Client: The target is a YCII-related domain-containing protein.

Target sequence: MEFLCYHRDRSASMPLRQALLEAHWAYMDGFAKELIARGPTFDAAGENCTGSVHIVDLPDAAAARAFAFDEPNYQAGVYRDVLLRRWRNTLGRTMWEFPGGREGGNRYLVLGLGEGEPVDLTPPSAPADRDDLIAYGPLLSDDGTTWVGTAALVRAPDAATAAAVLRTPERYADIEVHDWSFGGRPTT

Starting minibinder: MRKIRIIIEILAENIDPELVDALSDALREYAKRKGFKRFLVWMEYKKSSSGHVHVLNVEMDDSDEDSR

Here is the predicted structure of the unmutated complex.
Amino acid sequence: MEFLCYHRDRSASMPLRQALLEAHWAYMDGFAKELIARGPTFDAAGENCTGSVHIVDLPDAAAARAFAFDEPNYQAGVYRDVLLRRWRNTLGRTMWEFPGGREGGNRYLVLGLGEGEPVDLTPPSAPADRDDLIAYGPLLSDDGTTWVGTAALVRAPDAATAAAVLRTPERYADIEVHDWSFGGRPTT
Amino acid sequence: MRKIRIIIEILAENIDPELVDALSDALREYAKRKGFKRFLVWMEYKKSSSGHVHVLNVEMDDSDEDSR
Repeated sequence: MEFLCYHRDRSASMPLRQALLEAHWAYMDGFAKELIARGPTFDAAGENCTGSVHIVDLPDAAAARAFAFDEPNYQAGVYRDVLLRRWRNTLGRTMWEFPGGREGGNRYLVLGLGEGEPVDLTPPSAPADRDDLIAYGPLLSDDGTTWVGTAALVRAPDAATAAAVLRTPERYADIEVHDWSFGGRPTT
Repeated sequence: MRKIRIIIEILAENIDPELVDALSDALREYAKRKGFKRFLVWMEYKKSSSGHVHVLNVEMDDSDEDSR
């Protein structure tokens, strides 16, 4: 069962986040096989983290809540809140299998938020036409039967181009675009 | 077991992170002062005819997270 976990940073949390970086990485190492994608979001200036994105495959909702709330940054008070929703991996791959690589261009978290049935339950055919999708899929109701939004990690030249991954923008009550980067331990 | 659930509906076109910080901080400090063992904060997104778009959920209780 797949989940989007988006922890959002409290004001002035950067020093605490920096102090807990190794603890956060050690916690996430325990989920290395379950992780589909991970990485921080940033403000428009690119200077401060605004949140941490983890897309993760876990047994159930109780495991997803434990994942989100037992996390060292959460426990220490780095985060003001968390968005935790079921998600479906439309691309069937992880960010480590992303064909576009990790260098060059800009990257974004795109969220289309809202309730109700989507106009189109079919994932975009974009993987063949848009080879810049790092992750893409619907946000789902707790029972997994209703599309309640869309979450995507997108490589694009700008935020407006990234947001175009939302095929029916008028259906969403709120659309968020955040600067994002690949996270995790530095490669060696 | 002592349990408090607080649900705050925020009627705003765009949510200000500073507002959510202020609410979360105040409730976190209350939970700490009263000795609650667990403090959970999560956001939900709801569309309604009245324009309710963001719901801040806060839960505090005496549960040991390791016992769950």

Consultant: All structures and binding effects here are computed predictions, not measurements.

Client: What does R28D do in the first round?

Consultant: Predicted binding is sharply reduced. Binder Arg28 hydrogen-bonds to the backbone of target Tyr79, although it lies near the target's positive Arg10. Aspartate cannot donate that bond, which may outweigh any relief of repulsion, but the variant has no reliable pose.

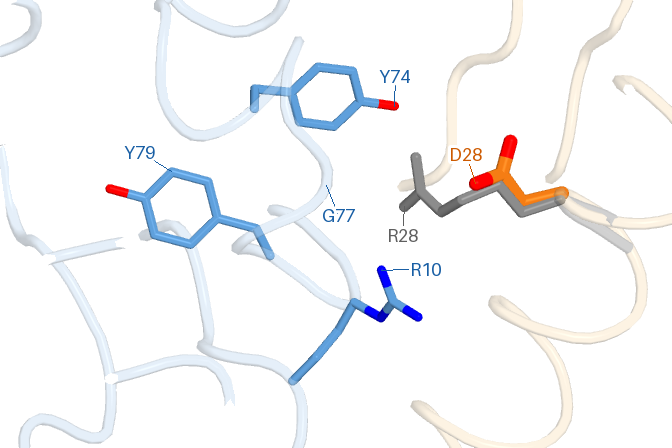
R28D is overlaid on the earlier pose, old side chain gray and new orange, with target Arg10 and Tyr79 in blue. Throughout, dashed lines are the polar contacts of just the one model drawn; the text counts only contacts that most of the models share.

Client: And L40G, in the second strand?

Consultant: It is predicted to diminish binding. Binder Leu40 rests against target Phe69. The variant's placement is uncertain, but glycine removes that hydrophobic side chain and may loosen the strand.

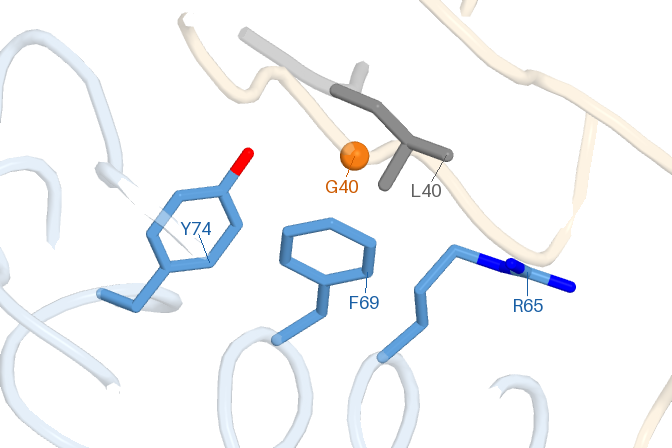
L40G is shown with target Phe69 and Tyr74.

Client: What about S24K, in the first helix?

Consultant: Predicted binding is reduced. Binder Ser24 hydrogen-bonds to the backbone of target Arg80. A long, positive lysine may fit poorly beside that arginine, though its contacts cannot be assigned.

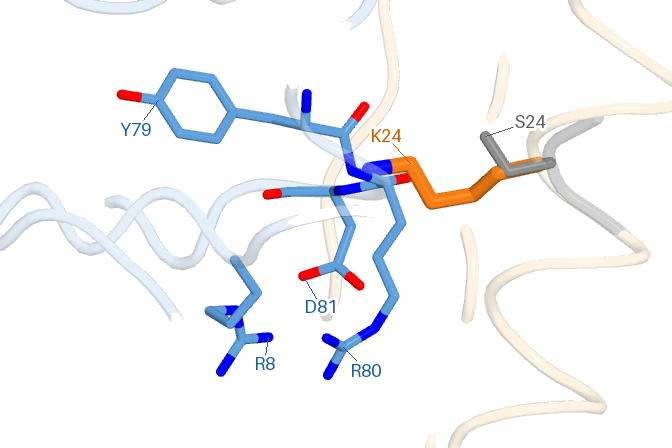
S24K is overlaid on the earlier pose near target Arg80.

Client: How does K47L fare?

Consultant: It reduces predicted binding. Binder Lys47, in the second strand, only grazes target Glu115. Leucine may forfeit a charge attraction, but there is no dependable pose to confirm it.

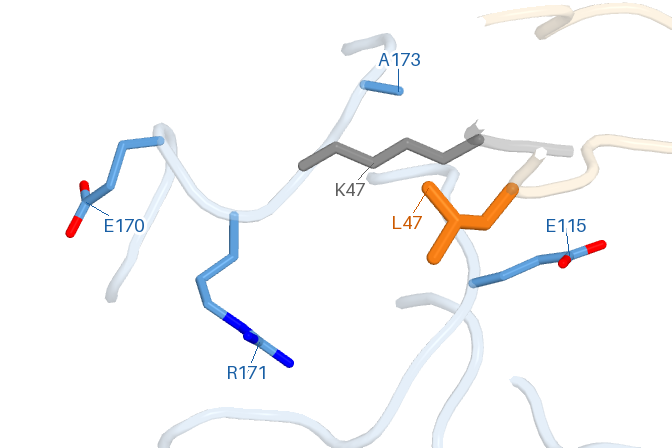
K47L is overlaid on the earlier pose near target Glu115.

Client: What happens with V20E?

Consultant: Predicted binding is reduced. Val20, in the binder's helix, nestles against target Arg80 and Asp81. The variant cannot be placed with confidence; crowding a negative charge against Asp81 is a plausible cost.

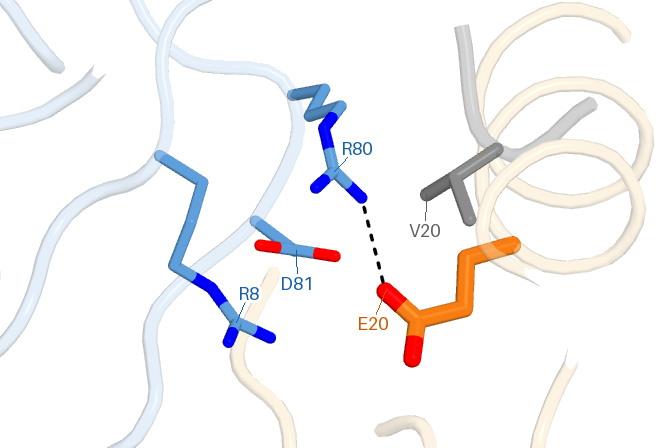
V20E is shown with target Arg80 and Asp81.

Client: And L40M?

Consultant: This substitution is predicted to diminish binding, and leaves the pose uncertain. Since both glycine and hydrophobic methionine fall short, leucine's branched shape may be what suits target Phe69.

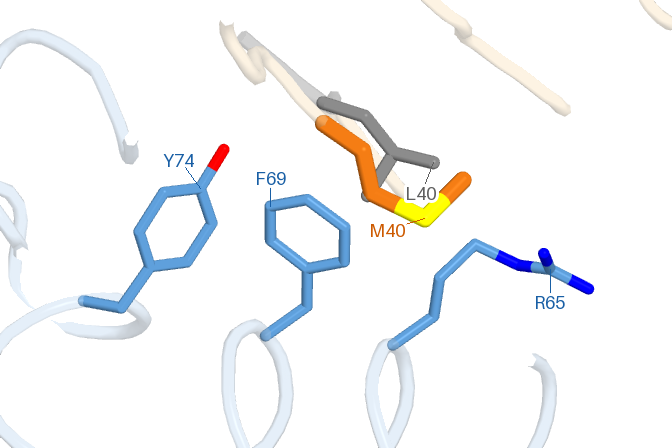
L40M is shown with target Phe69 and Tyr74.

Client: What about its neighbour, with V41F?

Consultant: Predicted binding is reduced. Binder Val41 lies against target Asp81, while its backbone hydrogen-bonds to target Tyr74 and the backbone of Val82. A bulky ring might disrupt this strand pairing, although no trustworthy pose shows how.

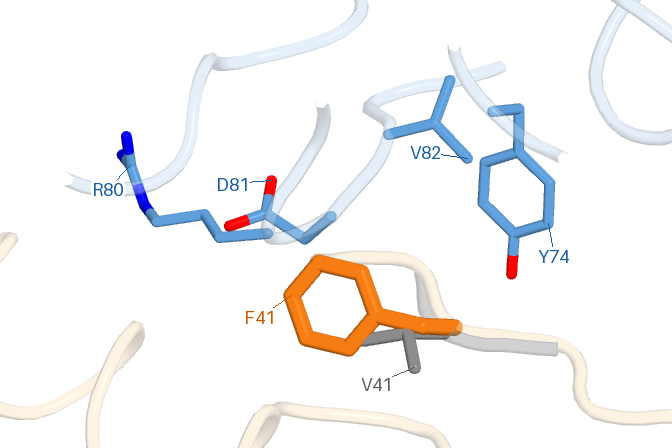
V41F is overlaid on the earlier pose near target Tyr74, Asp81 and Val82.

Client: What does A12K do?

Consultant: Predicted binding is greatly improved, making this the best design so far. Ala12, in a binder loop, has no consistent target contact. Lysine reaches target Ala173 and Asp174, packing against both and hydrogen-bonding to the Ala173 backbone. Its length probably adds an anchor, and its charge should suit the aspartate. Packing against target Arg80 also shifts from binder Asp21 to Val41.

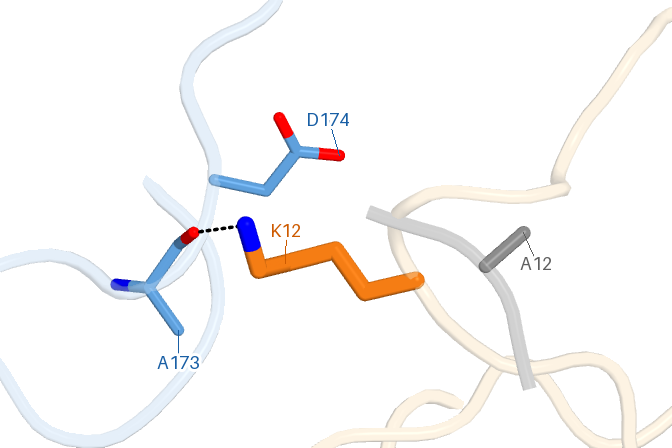
A12K is shown near target Ala173 and Asp174, with the old binder overlaid on the new pose.

Client: With Lys12 kept, how does E65D compare?

Consultant: Predicted binding is essentially unchanged, so Glu65 stays. This binder loop residue has no persistent contact in the best design so far. Aspartate sits near the similarly negative target Asp70, apparently at little cost.

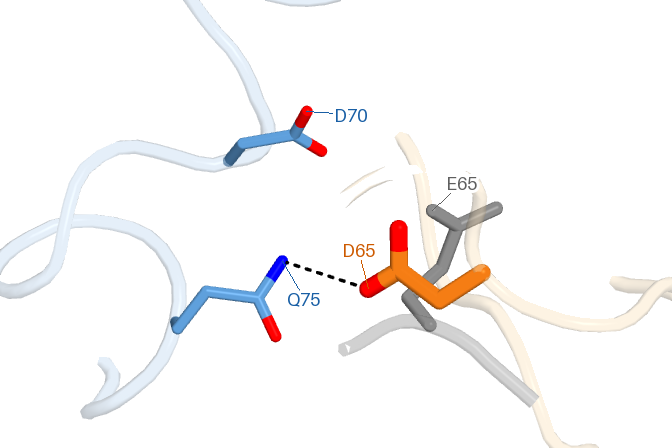
E65D is shown with target Asp70 and Gln75.

Client: And Y45F, in the second strand?

Consultant: It is predicted to boost binding and is carried forward. Binder Tyr45 contacts target Leu113, Gly114, Ala173 and Asp174; phenylalanine keeps only Leu113 and Ala173. The contacts alone do not explain the gain, but a ring without a polar hydroxyl may better suit those nonpolar partners.

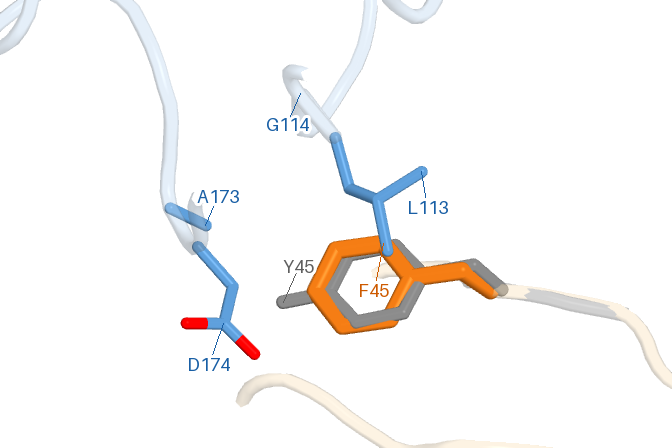
Y45F is shown with target Leu113, Gly114, Ala173 and Asp174.

Client: What does H52S do on top of A12K/Y45F?

Consultant: Predicted binding is reduced. His52, in the binder's third strand, hydrogen-bonds to target Glu115 and presses against it and Ala173. Serine keeps the bond but loses the packing, and binder Lys47 loses its salt bridge to Glu115. The ring therefore seems to supply more than a hydrogen bond.

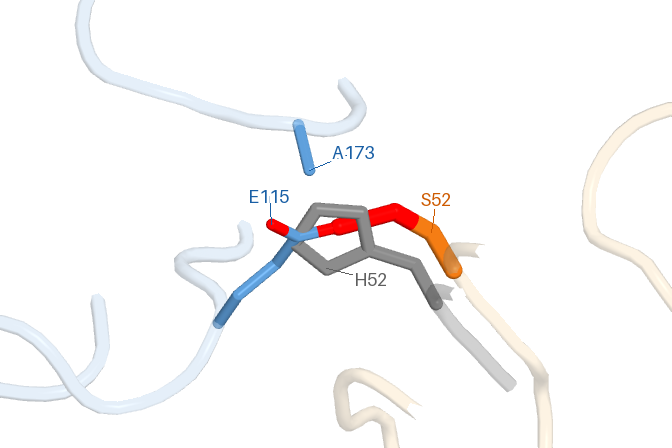
H52S is shown with target Glu115 and Ala173.

Client: What about R68P, at the binder's C-terminus?

Consultant: Predicted binding stays about the same, and the substitution is not kept. Arginine touches target Ala66 and forms a salt bridge with Asp70, whereas proline merely brushes Ala66. Those terminal contacts appear dispensable.

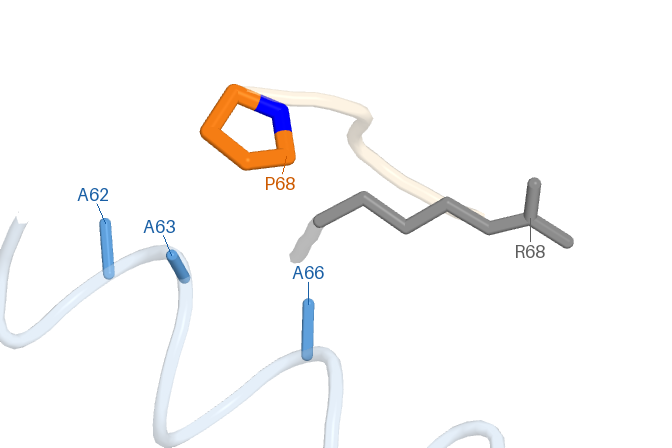
R68P is shown near target Ala66, with the old binder overlaid on the new pose.

Client: How does V41L fare?

Consultant: It is predicted to diminish binding. Leucine retains the backbone bond to target Tyr74 and contact with Asp81, but loses valine's packing against Tyr74 and backbone pairing with target Val82. Even one extra carbon may push the strands apart.

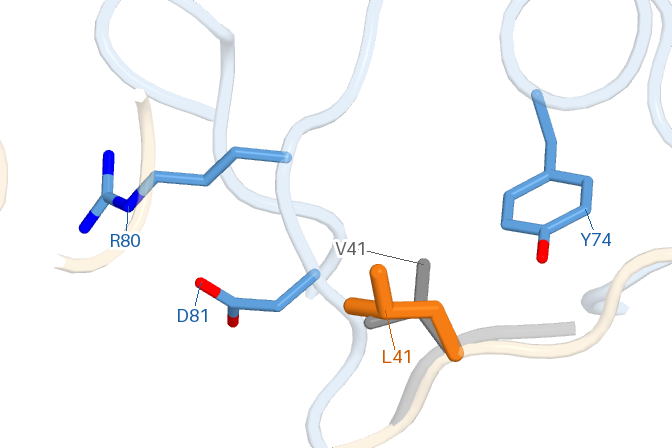
V41L is shown with target Tyr74, Arg80 and Asp81.

Client: And R68I?

Consultant: Predicted binding is effectively unchanged, so binder Arg68 remains. Isoleucine gives up the contacts with target Ala66 and Asp70 and makes no lasting replacement, again suggesting that this position contributes little.

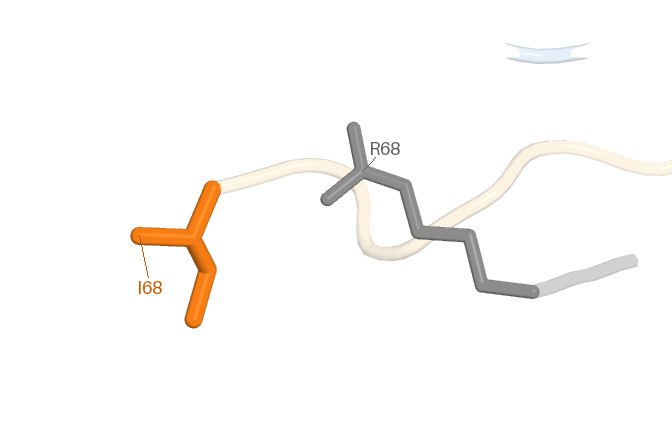
R68I is shown with the old binder overlaid on the new pose.

Client: What happens with L56F, in the third strand?

Consultant: It leaves predicted binding about the same and is not adopted. Leucine skims target Asp81, and phenylalanine skims target Arg80, so the larger side chain finds little to grip. Binder Glu44 loses its salt bridge to target Arg85 with no evident net penalty.

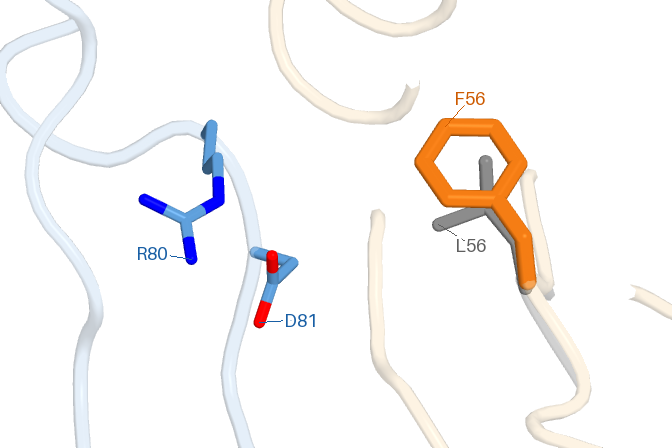
L56F is shown with target Arg80 and Asp81.

Client: And V41E?

Consultant: Predicted binding is greatly reduced. Glutamate keeps the backbone bond to target Tyr74 and lies against Arg80 and Asp81, but loses the Tyr74 packing and the pairing with target Val82. Placing an acid beside Asp81 probably compounds the damage. All three replacements suggest that compact, strand-favoring valine fits this site especially well.

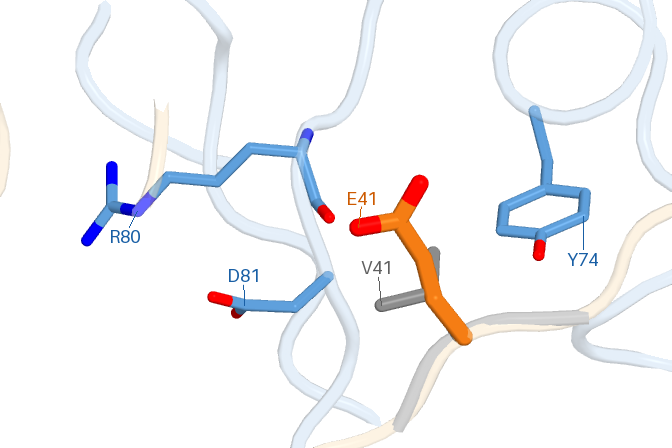
V41E is shown with target Tyr74, Arg80 and Asp81.

Client: What does D21E do in the helix?

Consultant: Predicted binding is improved, and the substitution is kept. Binder Asp21 already touches target Arg10, Ser11 and Arg80 and hydrogen-bonds to the Ser11 backbone. Glutamate preserves all this and adds a bond to the Ser11 side chain, which aspartate makes in the starting design but not in A12K/Y45F. The extra reach may make both bonds easier to hold.

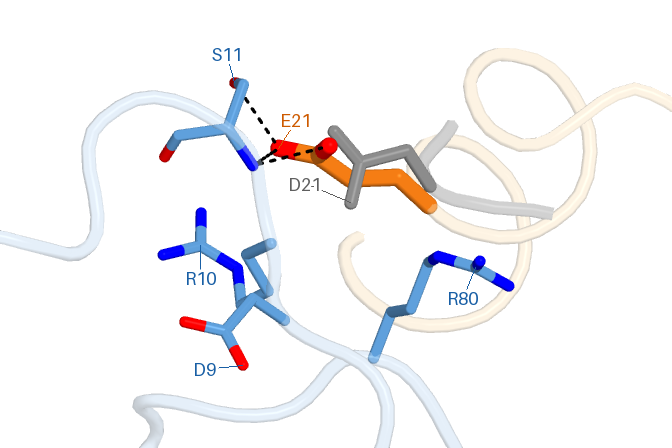
D21E is shown with target Arg10, Ser11 and Arg80.

Client: Which design ranks highest overall?

Consultant: A12K/D21E/Y45F, whose predicted binding is greatly improved over the start and whose interface is confidently modelled.

Its sequence is: MRKIRIIIEILKENIDPELVEALSDALREYAKRKGFKRFLVWMEFKKSSSGHVHVLNVEMDDSDEDSR

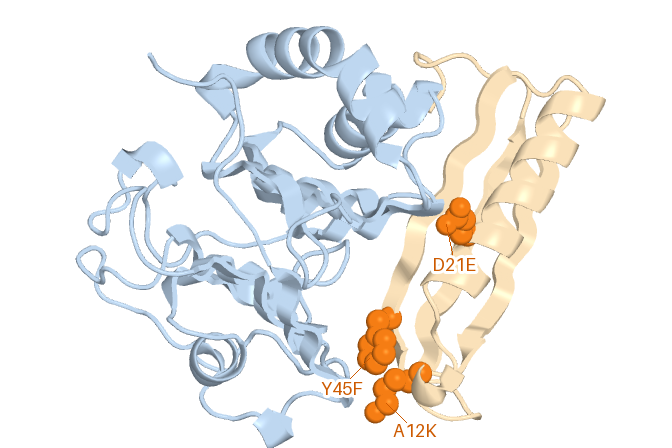
The final complex shows the target in pale blue and the binder in pale orange, with the A12K/D21E/Y45F side chains as orange spheres.

Client: So what does this target want from a binder?

Consultant: The predictions favor a strand that pairs with target Val82 through the backbones of binder Val41 and Met43, with compact valine at position 41 and leucine at 40 against target Phe69. Binder Trp42 shares that hydrophobic surface, though no round tests it.

Along the binder's helix, they favor nonpolar Val20 and small Ser24 beside target Arg80, Glu21 reaching target Ser11, and Arg28 donating a hydrogen bond to the target's Tyr79 backbone. Around target Ala173, they favor the binder's long, positive Lys12, nonpolar aromatic Phe45, and His52, which both packs and hydrogen-bonds. Positive Lys47 on the binder complements target Glu115 nearby.

They disfavor acids at binder positions 20, 28 and 41, extra bulk at 24 and 41, glycine or methionine at 40, leucine at 47, and serine at 52. The substitutions tried at 56, 65 and 68 make little predicted difference.